Nanobody design against a DUF3489 domain-containing protein

The target was a DUF3489 domain-containing protein, or possibly one domain of it. Its site combined a largely hydrophobic helix face with neighbouring strands and loops, flanked by lysines.

Target sequence: MPPRNPTQDELLALLDKLPCGGTAQELVTGLACSGTKLKQLLVPLIVAGEVFSEPIRHPATGKPTNVFKRKRND

Starting nanobody (VHH): EVQLVESGGGLVQAGGSLGLSCSASGLISIFIEMGWYRQAPGKQREFVARINLNGRTDYADTVKGRFTISRDNAKNTVYLQMNSLKPEDTAVYYCSSLDYDLDLYWGQGTLVTVSS

Folding the sequences together gives this model.
Amino acid sequence: MPPRNPTQDELLALLDKLPCGGTAQELVTGLACSGTKLKQLLVPLIVAGEVFSEPIRHPATGKPTNVFKRKRND
Amino acid sequence: EVQLVESGGGLVQAGGSLGLSCSASGLISIFIEMGWYRQAPGKQREFVARINLNGRTDYADTVKGRFTISRDNAKNTVYLQMNSLKPEDTAVYYCSSLDYDLDLYWGQGTLVTVSS
Repeated sequence: MPPRNPTQDELLALLDKLPCGGTAQELVTGLACSGTKLKQLLVPLIVAGEVFSEPIRHPATGKPTNVFKRKRND
Repeated sequence: EVQLVESGGGLVQAGGSLGLSCSASGLISIFIEMGWYRQAPGKQREFVARINLNGRTDYADTVKGRFTISRDNAKNTVYLQMNSLKPEDTAVYYCSSLDYDLDLYWGQGTLVTVSS
């Protein structure tokens, strides 16, 4: 069976369901893909400005982390 | 190890201008996103401005039209030009950078004080 290979559109659709964004771990889980695959999808979107990062304190651990959000219409 | 160092902070009168810069030291990498945040005493850190590798920018509503973010990729440096400064802009300003591995880096901050 080929491994799951999500697309950028699937990533964007997942982010649309996450108004507060998602950590890399949450996105890996939601797409059922590797961390390497997630980076391959996310980096071009961040470079283009369609996705951005936001630093937060993780609500469960209190540690610094970042979430990724889809840029919304102005 | 990557370290971000801010500079340019200081005391300025209301209505004045100040330019901040933030340079990376250590291993040189390309940052896909760079930005500025600020924290006033007793408040949570807030977003100020962001610039991606393609040069697109975003600003907090409170600074739009007064602040301009830019970057120099050859120097791994991000700048914040602050014009028409107000006392409420008084804060410690922090730069941030995100690399291709999605690792986030922070500077130690530079204090900007705007007197009335």

All structures and binding changes here were predicted by computation, not observed in experiments. Numbering is sequential along each chain rather than by an antibody scheme, and residues are the binder's unless labelled as the target's.

Round 1 tried N52S+L104Q, and the prediction was that it may well bind more tightly than the starting design. In CDR2, Ser52 kept asparagine's hydrogen bond to the backbone of target Val47. In CDR3, Gln104 traded leucine's packing on target Pro55 for a hydrogen bond to target Asn66. The Thr57 backbone also gained a bond to target Lys71, while Asn54 lost one to target Val47. Neither edit could be credited alone, and the pair became the incumbent, the design on which further edits were made.

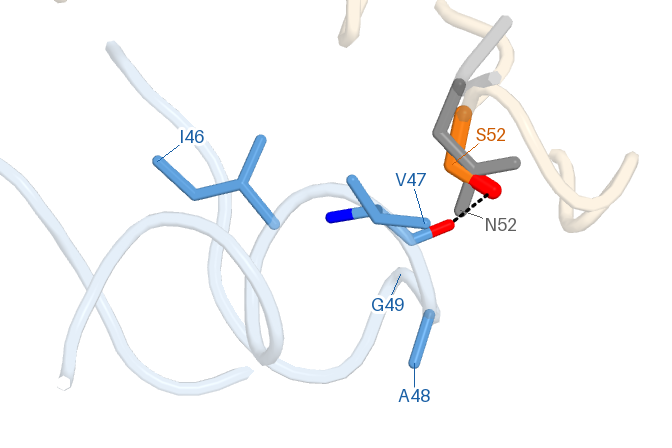
N52S near target Ile46 to Gly49, with the old side chain gray, the new one orange and target residues blue. Only one of the repeated predictions is pictured each time, with dashes for its possible hydrogen bonds; the discussion ignores those that don't recur across predictions.

Round 2, E33I+L102I, looked like a step backward in the model. Glu33 in CDR1 had touched target Ile46 and Phe52 and hydrogen-bonded to target Ser53. Isoleucine, whose side chain cannot form such bonds, kept only target Ile46. Ile102 in CDR3 added target Val43 to leucine's contacts, which perhaps could not offset that loss.

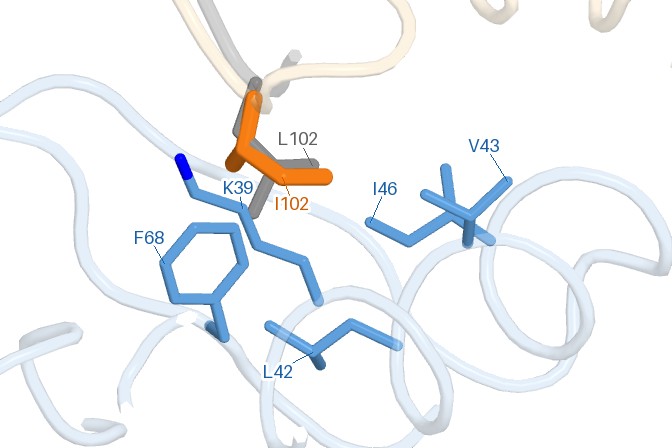
L102I beside target Lys39, Val43 and Phe68.

In round 3, I32V+L102P gave a binder predicted to be far looser than the incumbent. Ile32 in CDR1 had covered target Val43, Ile46 and Val47, and Leu102 had rested against target Lys39 and Phe68. The variant could not be placed reliably, so its contacts were unknown, though proline may have distorted CDR3.

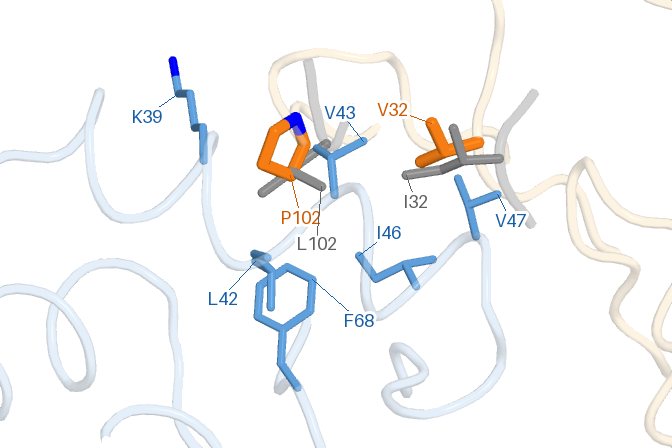
I32V+L102P with target Lys39, Val43, Ile46, Val47 and Phe68.

Carrying E33Q+M34R in round 4, the modelled complex appeared more stable than the incumbent. Gln33 gave up target Ile46 and the bond to the target Ser53 side chain, but lay against that serine, still bonded its backbone and still touched target Phe52. Leu98 also reached the serine. A neutral amide may have been easier to bury here than a charge. Position 34 made no lasting contact before or after, though an indirect effect remained possible. Both edits were kept.

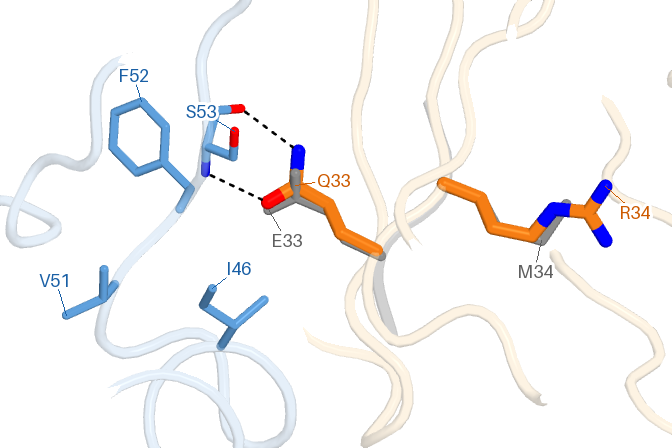
E33Q+M34R with target Ile46, Phe52 and Ser53.

Round 5's D58N+L102Y was predicted to make the nanobody bind worse. Asn58 in CDR2 stayed against target Lys71 but lacked the charge for aspartate's salt bridge. Tyr102 left target Lys39 for target Leu42 and Val43, and its backbone bonded to target Asn66. A new salt bridge from Arg56 to target Glu50 did not rescue the pair.

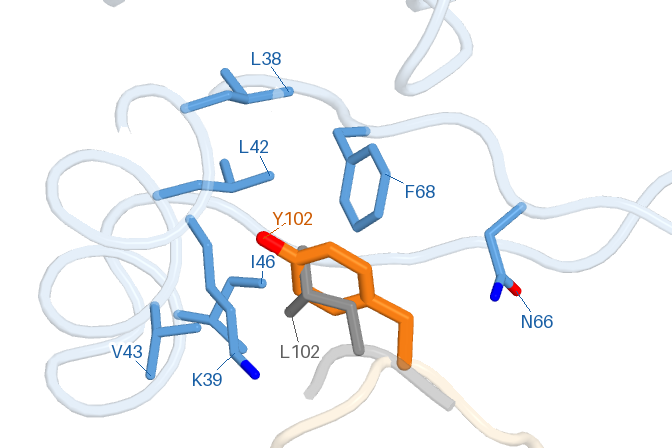
L102Y among target Lys39, Leu42, Val43, Asn66 and Phe68.

Round 6 tried Q33E+Q104L, which by the model's account may well bind less tightly than the incumbent. Both edits restored starting residues. Glu33 regained its bond to the target Ser53 side chain, and Leu104 packed against target Pro55 and Asn66, where glutamine had by then made only glancing contacts. The result fitted a preference for glutamine at one or both positions.

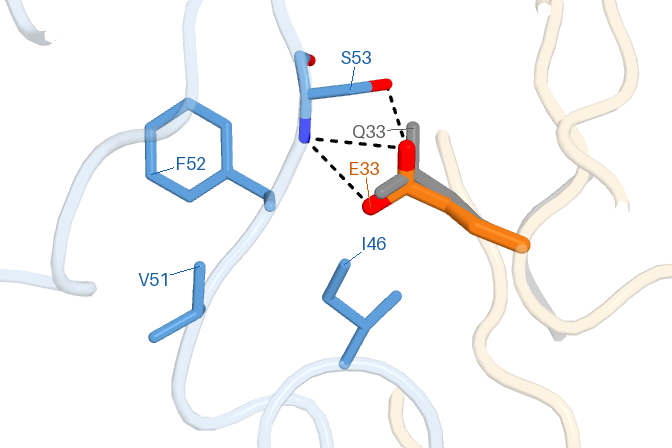
Q33E beside target Ile46, Phe52 and Ser53.

Round 7, L102S, looked like a large step backward in the prediction. Serine only grazed target Asn66 and Phe68, and Asp58 lost its hold on target Lys71. This single edit suggested that leucine's hydrophobic bulk against target Lys39 and Phe68 helped seat the wider interface.

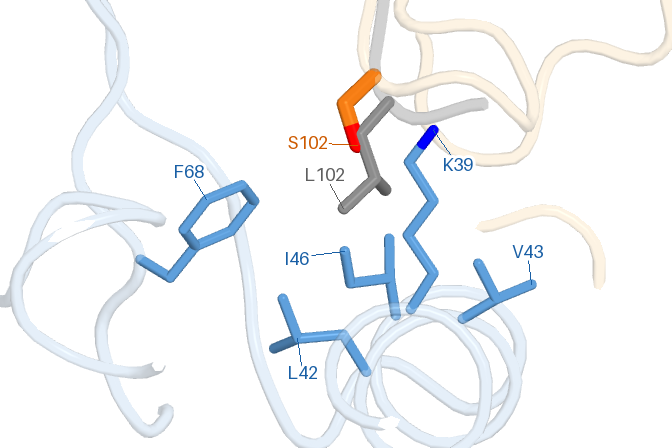
L102S beside target Lys39, Leu42 and Phe68.

In round 8, L98N+L102W left the binder likely far looser than the incumbent, as computed. Trp102 spread across the target helix, but polar Asn98 in CDR3 lost leucine's packing on target Ile46, and Ile32 came off target Val43. The new ring contacts apparently could not replace those hydrophobic ones.

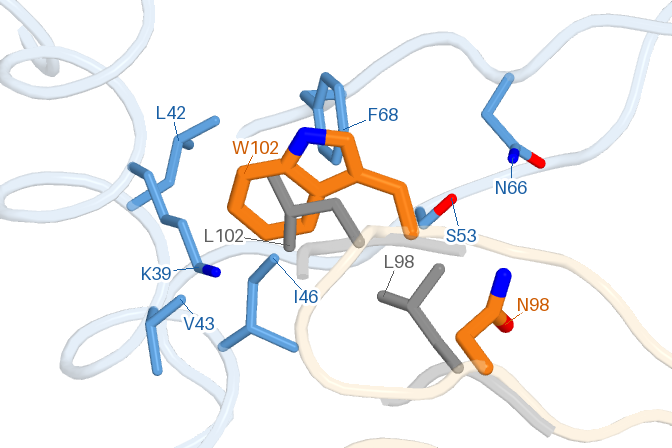
L98N+L102W with target Val43, Ile46, Ser53 and Phe68.

With Q33N+N54S in round 9, the computed complex appeared far less stable than the incumbent. Asn33, one methylene shorter than glutamine, lost target Phe52 and Ser53 and merely brushed target Ile46. Ser54 in CDR2 added hydrogen bonds to the target backbone but stopped packing on target Val47. Lost reach at position 33 was a plausible cause, though not isolated.

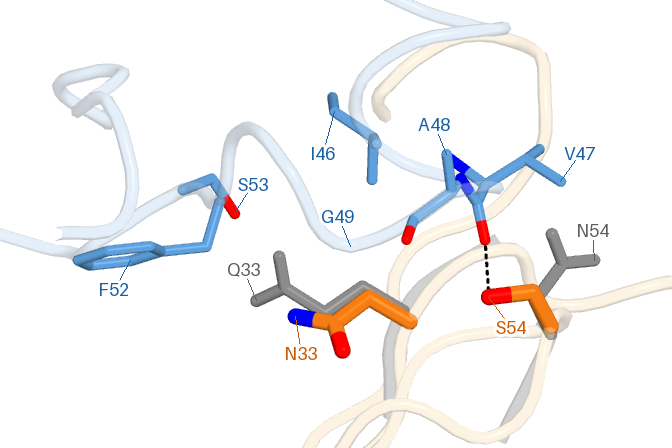
Q33N+N54S with target Val47, Ala48, Phe52 and Ser53.

Round 10's R50K+L102W made predicted binding far worse. Lys50 in CDR2 kept arginine's contact with target Phe52 and formed a salt bridge to target Glu54, while Trp102 reached as far as target Ala24 and Leu38. However, Ile32 lost target Val43 and Leu98 lost target Ile46. Both tryptophan variants lost these contacts, hinting that the large ring displaced its neighbours.

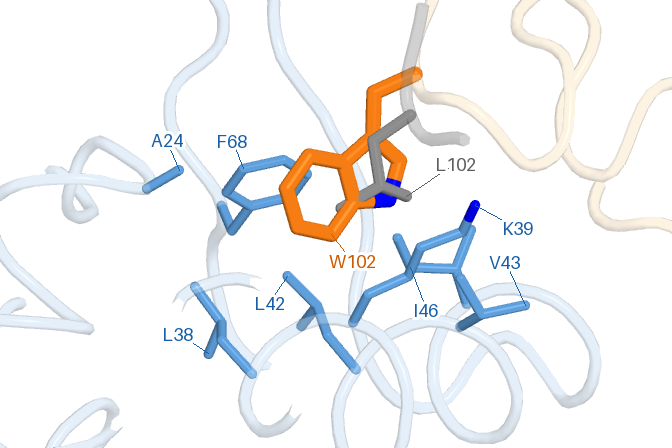
L102W among target Ala24, Leu38, Lys39, Val43 and Phe68.

Round 11 tried R56G+L102Y, and the model indicated that it may well bind less tightly than the incumbent. Glycine removed a CDR2 positive charge near target Lys71, but also arginine's packing on that lysine and target Gly49. Tyr102 again lost target Lys39, and Leu98 left target Ile46. Any relief of repulsion seemed to be outweighed.

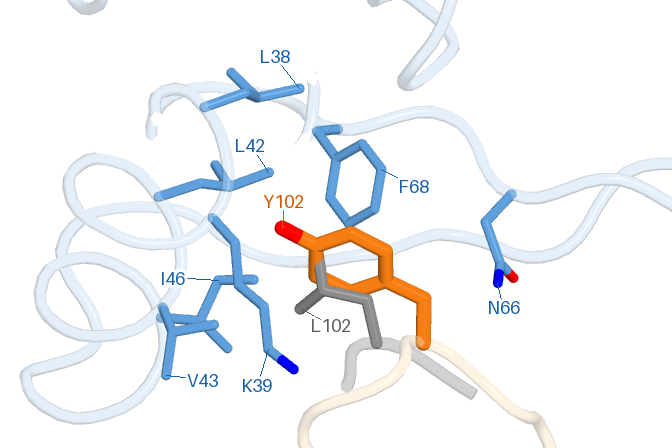
L102Y near target Lys39, Leu42, Ile46 and Phe68.

Round 12, S96F, looked like an improvement in the model. At the base of CDR3, serine had made no consistent contact, whereas phenylalanine lay against target Pro55, a commonly favourable pairing of rings. Tyr37 gained a hydrogen bond and Arg50 a salt bridge to target Glu54, and the Leu102 backbone bonded to target Asn66, although Leu98 left target Ser53. The ring probably settled the binder against the strands, and it joined the incumbent.

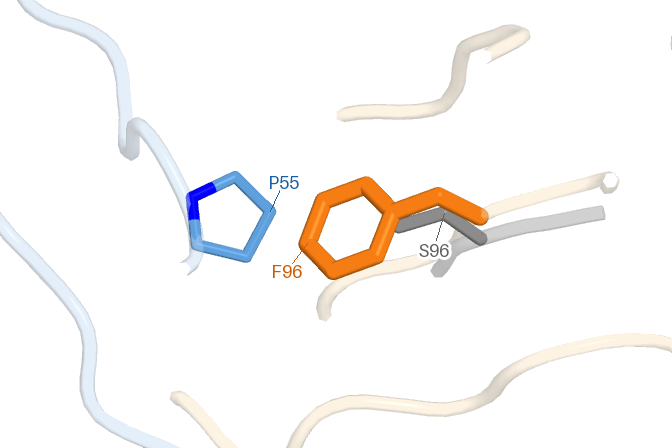
S96F beside target Pro55.

In round 13, S52W+Y100R gave a binder predicted to be about on par with the incumbent. Trp52 replaced serine's bond to target Val47 with one to the target Val51 backbone and touched target Ile46, Gly49, Phe52 and Lys71. In CDR3, Arg100 only skimmed the helix where tyrosine had packed on target Val43. Gain and loss may have cancelled, and neither edit was kept.

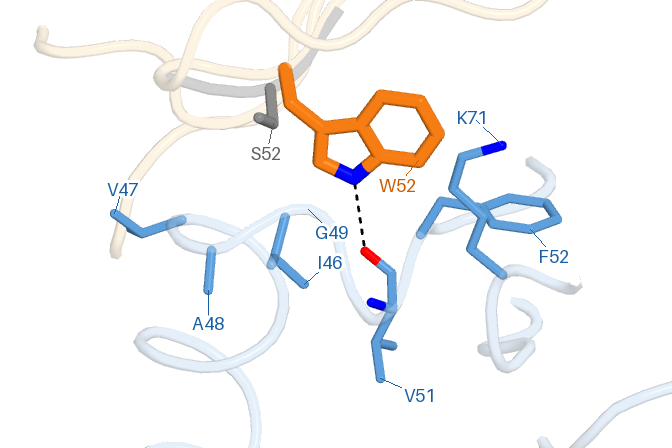
S52W among target Ile46, Gly49, Val51, Phe52 and Lys71.

Carrying F96V+L102Y in round 14, the modelled complex appeared far less stable than the incumbent. The smaller Val96 did not reach target Pro55, and Tyr37 and Arg50 lost their bonds to target Glu54. Tyr102 exchanged target Lys39 for target Leu42, so both edits may have contributed.

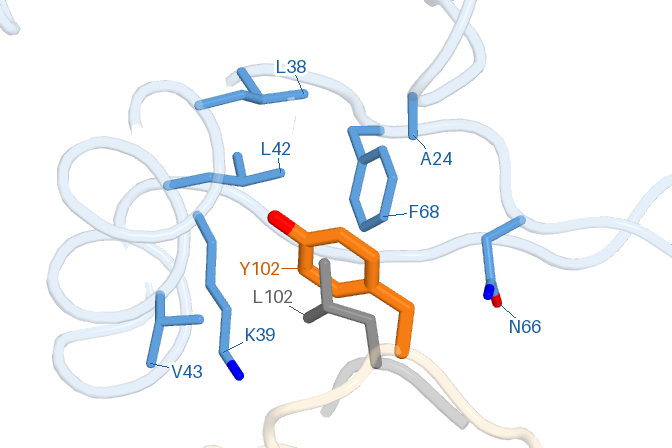
L102Y with target Lys39, Leu42, Asn66 and Phe68.

Round 15's N54L+Q104I was computed to make the nanobody bind worse. Leu54 kept the backbone bond to target Val47 but lost target Ala48. In this incumbent, Gln104 had touched target Pro64 and hydrogen-bonded to target Asn66 and the target Thr65 backbone. Isoleucine merely rested on target Asn66, suggesting that this strand suited a polar partner.

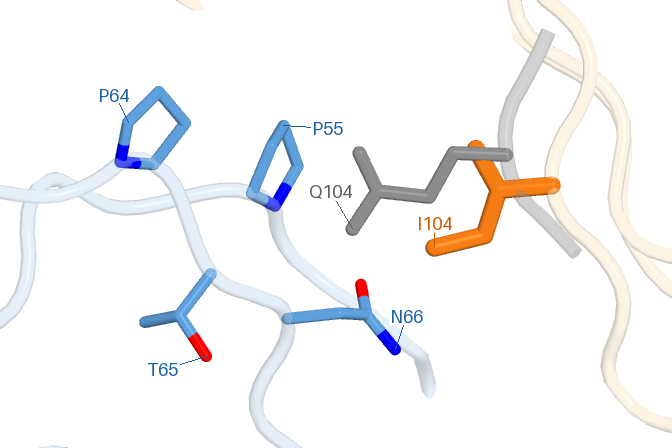
Q104I beside target Pro55, Pro64, Thr65 and Asn66.

Round 16 tried F96D alone, and the prediction was that it may well bind less tightly than the incumbent. The short, charged aspartate lost target Pro55, and the bonds to target Glu54 and Asn66 that had arrived with phenylalanine disappeared. This supported the idea that the ring helped position them.

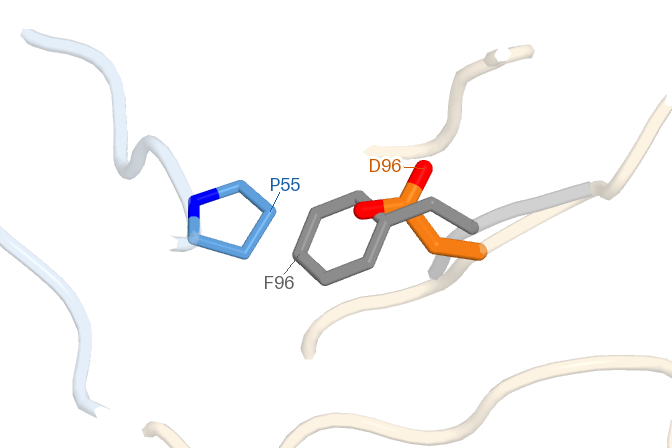
F96D near target Pro55.

The best design was the incumbent from round 12, carrying E33Q+M34R+N52S+S96F+L104Q. It was predicted to bind far better than the start, with a confidently modelled interface.

Final sequence: EVQLVESGGGLVQAGGSLGLSCSASGLISIFIQRGWYRQAPGKQREFVARISLNGRTDYADTVKGRFTISRDNAKNTVYLQMNSLKPEDTAVYYCFSLDYDLDQYWGQGTLVTVSS

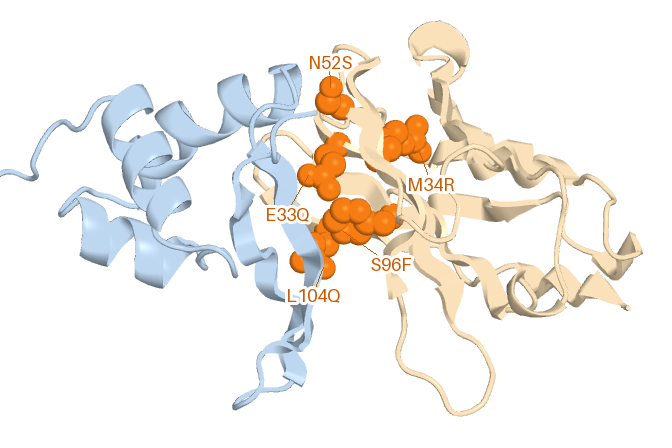
The final complex, with the target pale blue, the binder pale orange and side chains that differ from the start as orange spheres.

Overall, the predictions favoured hydrophobic cover of the target helix by Ile32, Leu98 and Tyr100, with Leu102 against target Lys39 and Phe68. Along the strands, they favoured an aromatic ring at 96 on target Pro55 and long, neutral hydrogen-bonding side chains at 33 and 104, though neither glutamine was tested alone. The best design also paired Asp101, Asp58 and Arg50 with target Lys39, Lys71 and Glu54 respectively, and bonded Ser52 and Asn54 to the target Val47 backbone.

The predictions argued against small side chains at 96 and, less directly, against shortening 33, making 98 polar or neutralising 58. Above all, they favoured leaving Leu102 in place. Only serine was tested there alone, but every variant that replaced the leucine fared worse, even when a larger ring touched more of the target.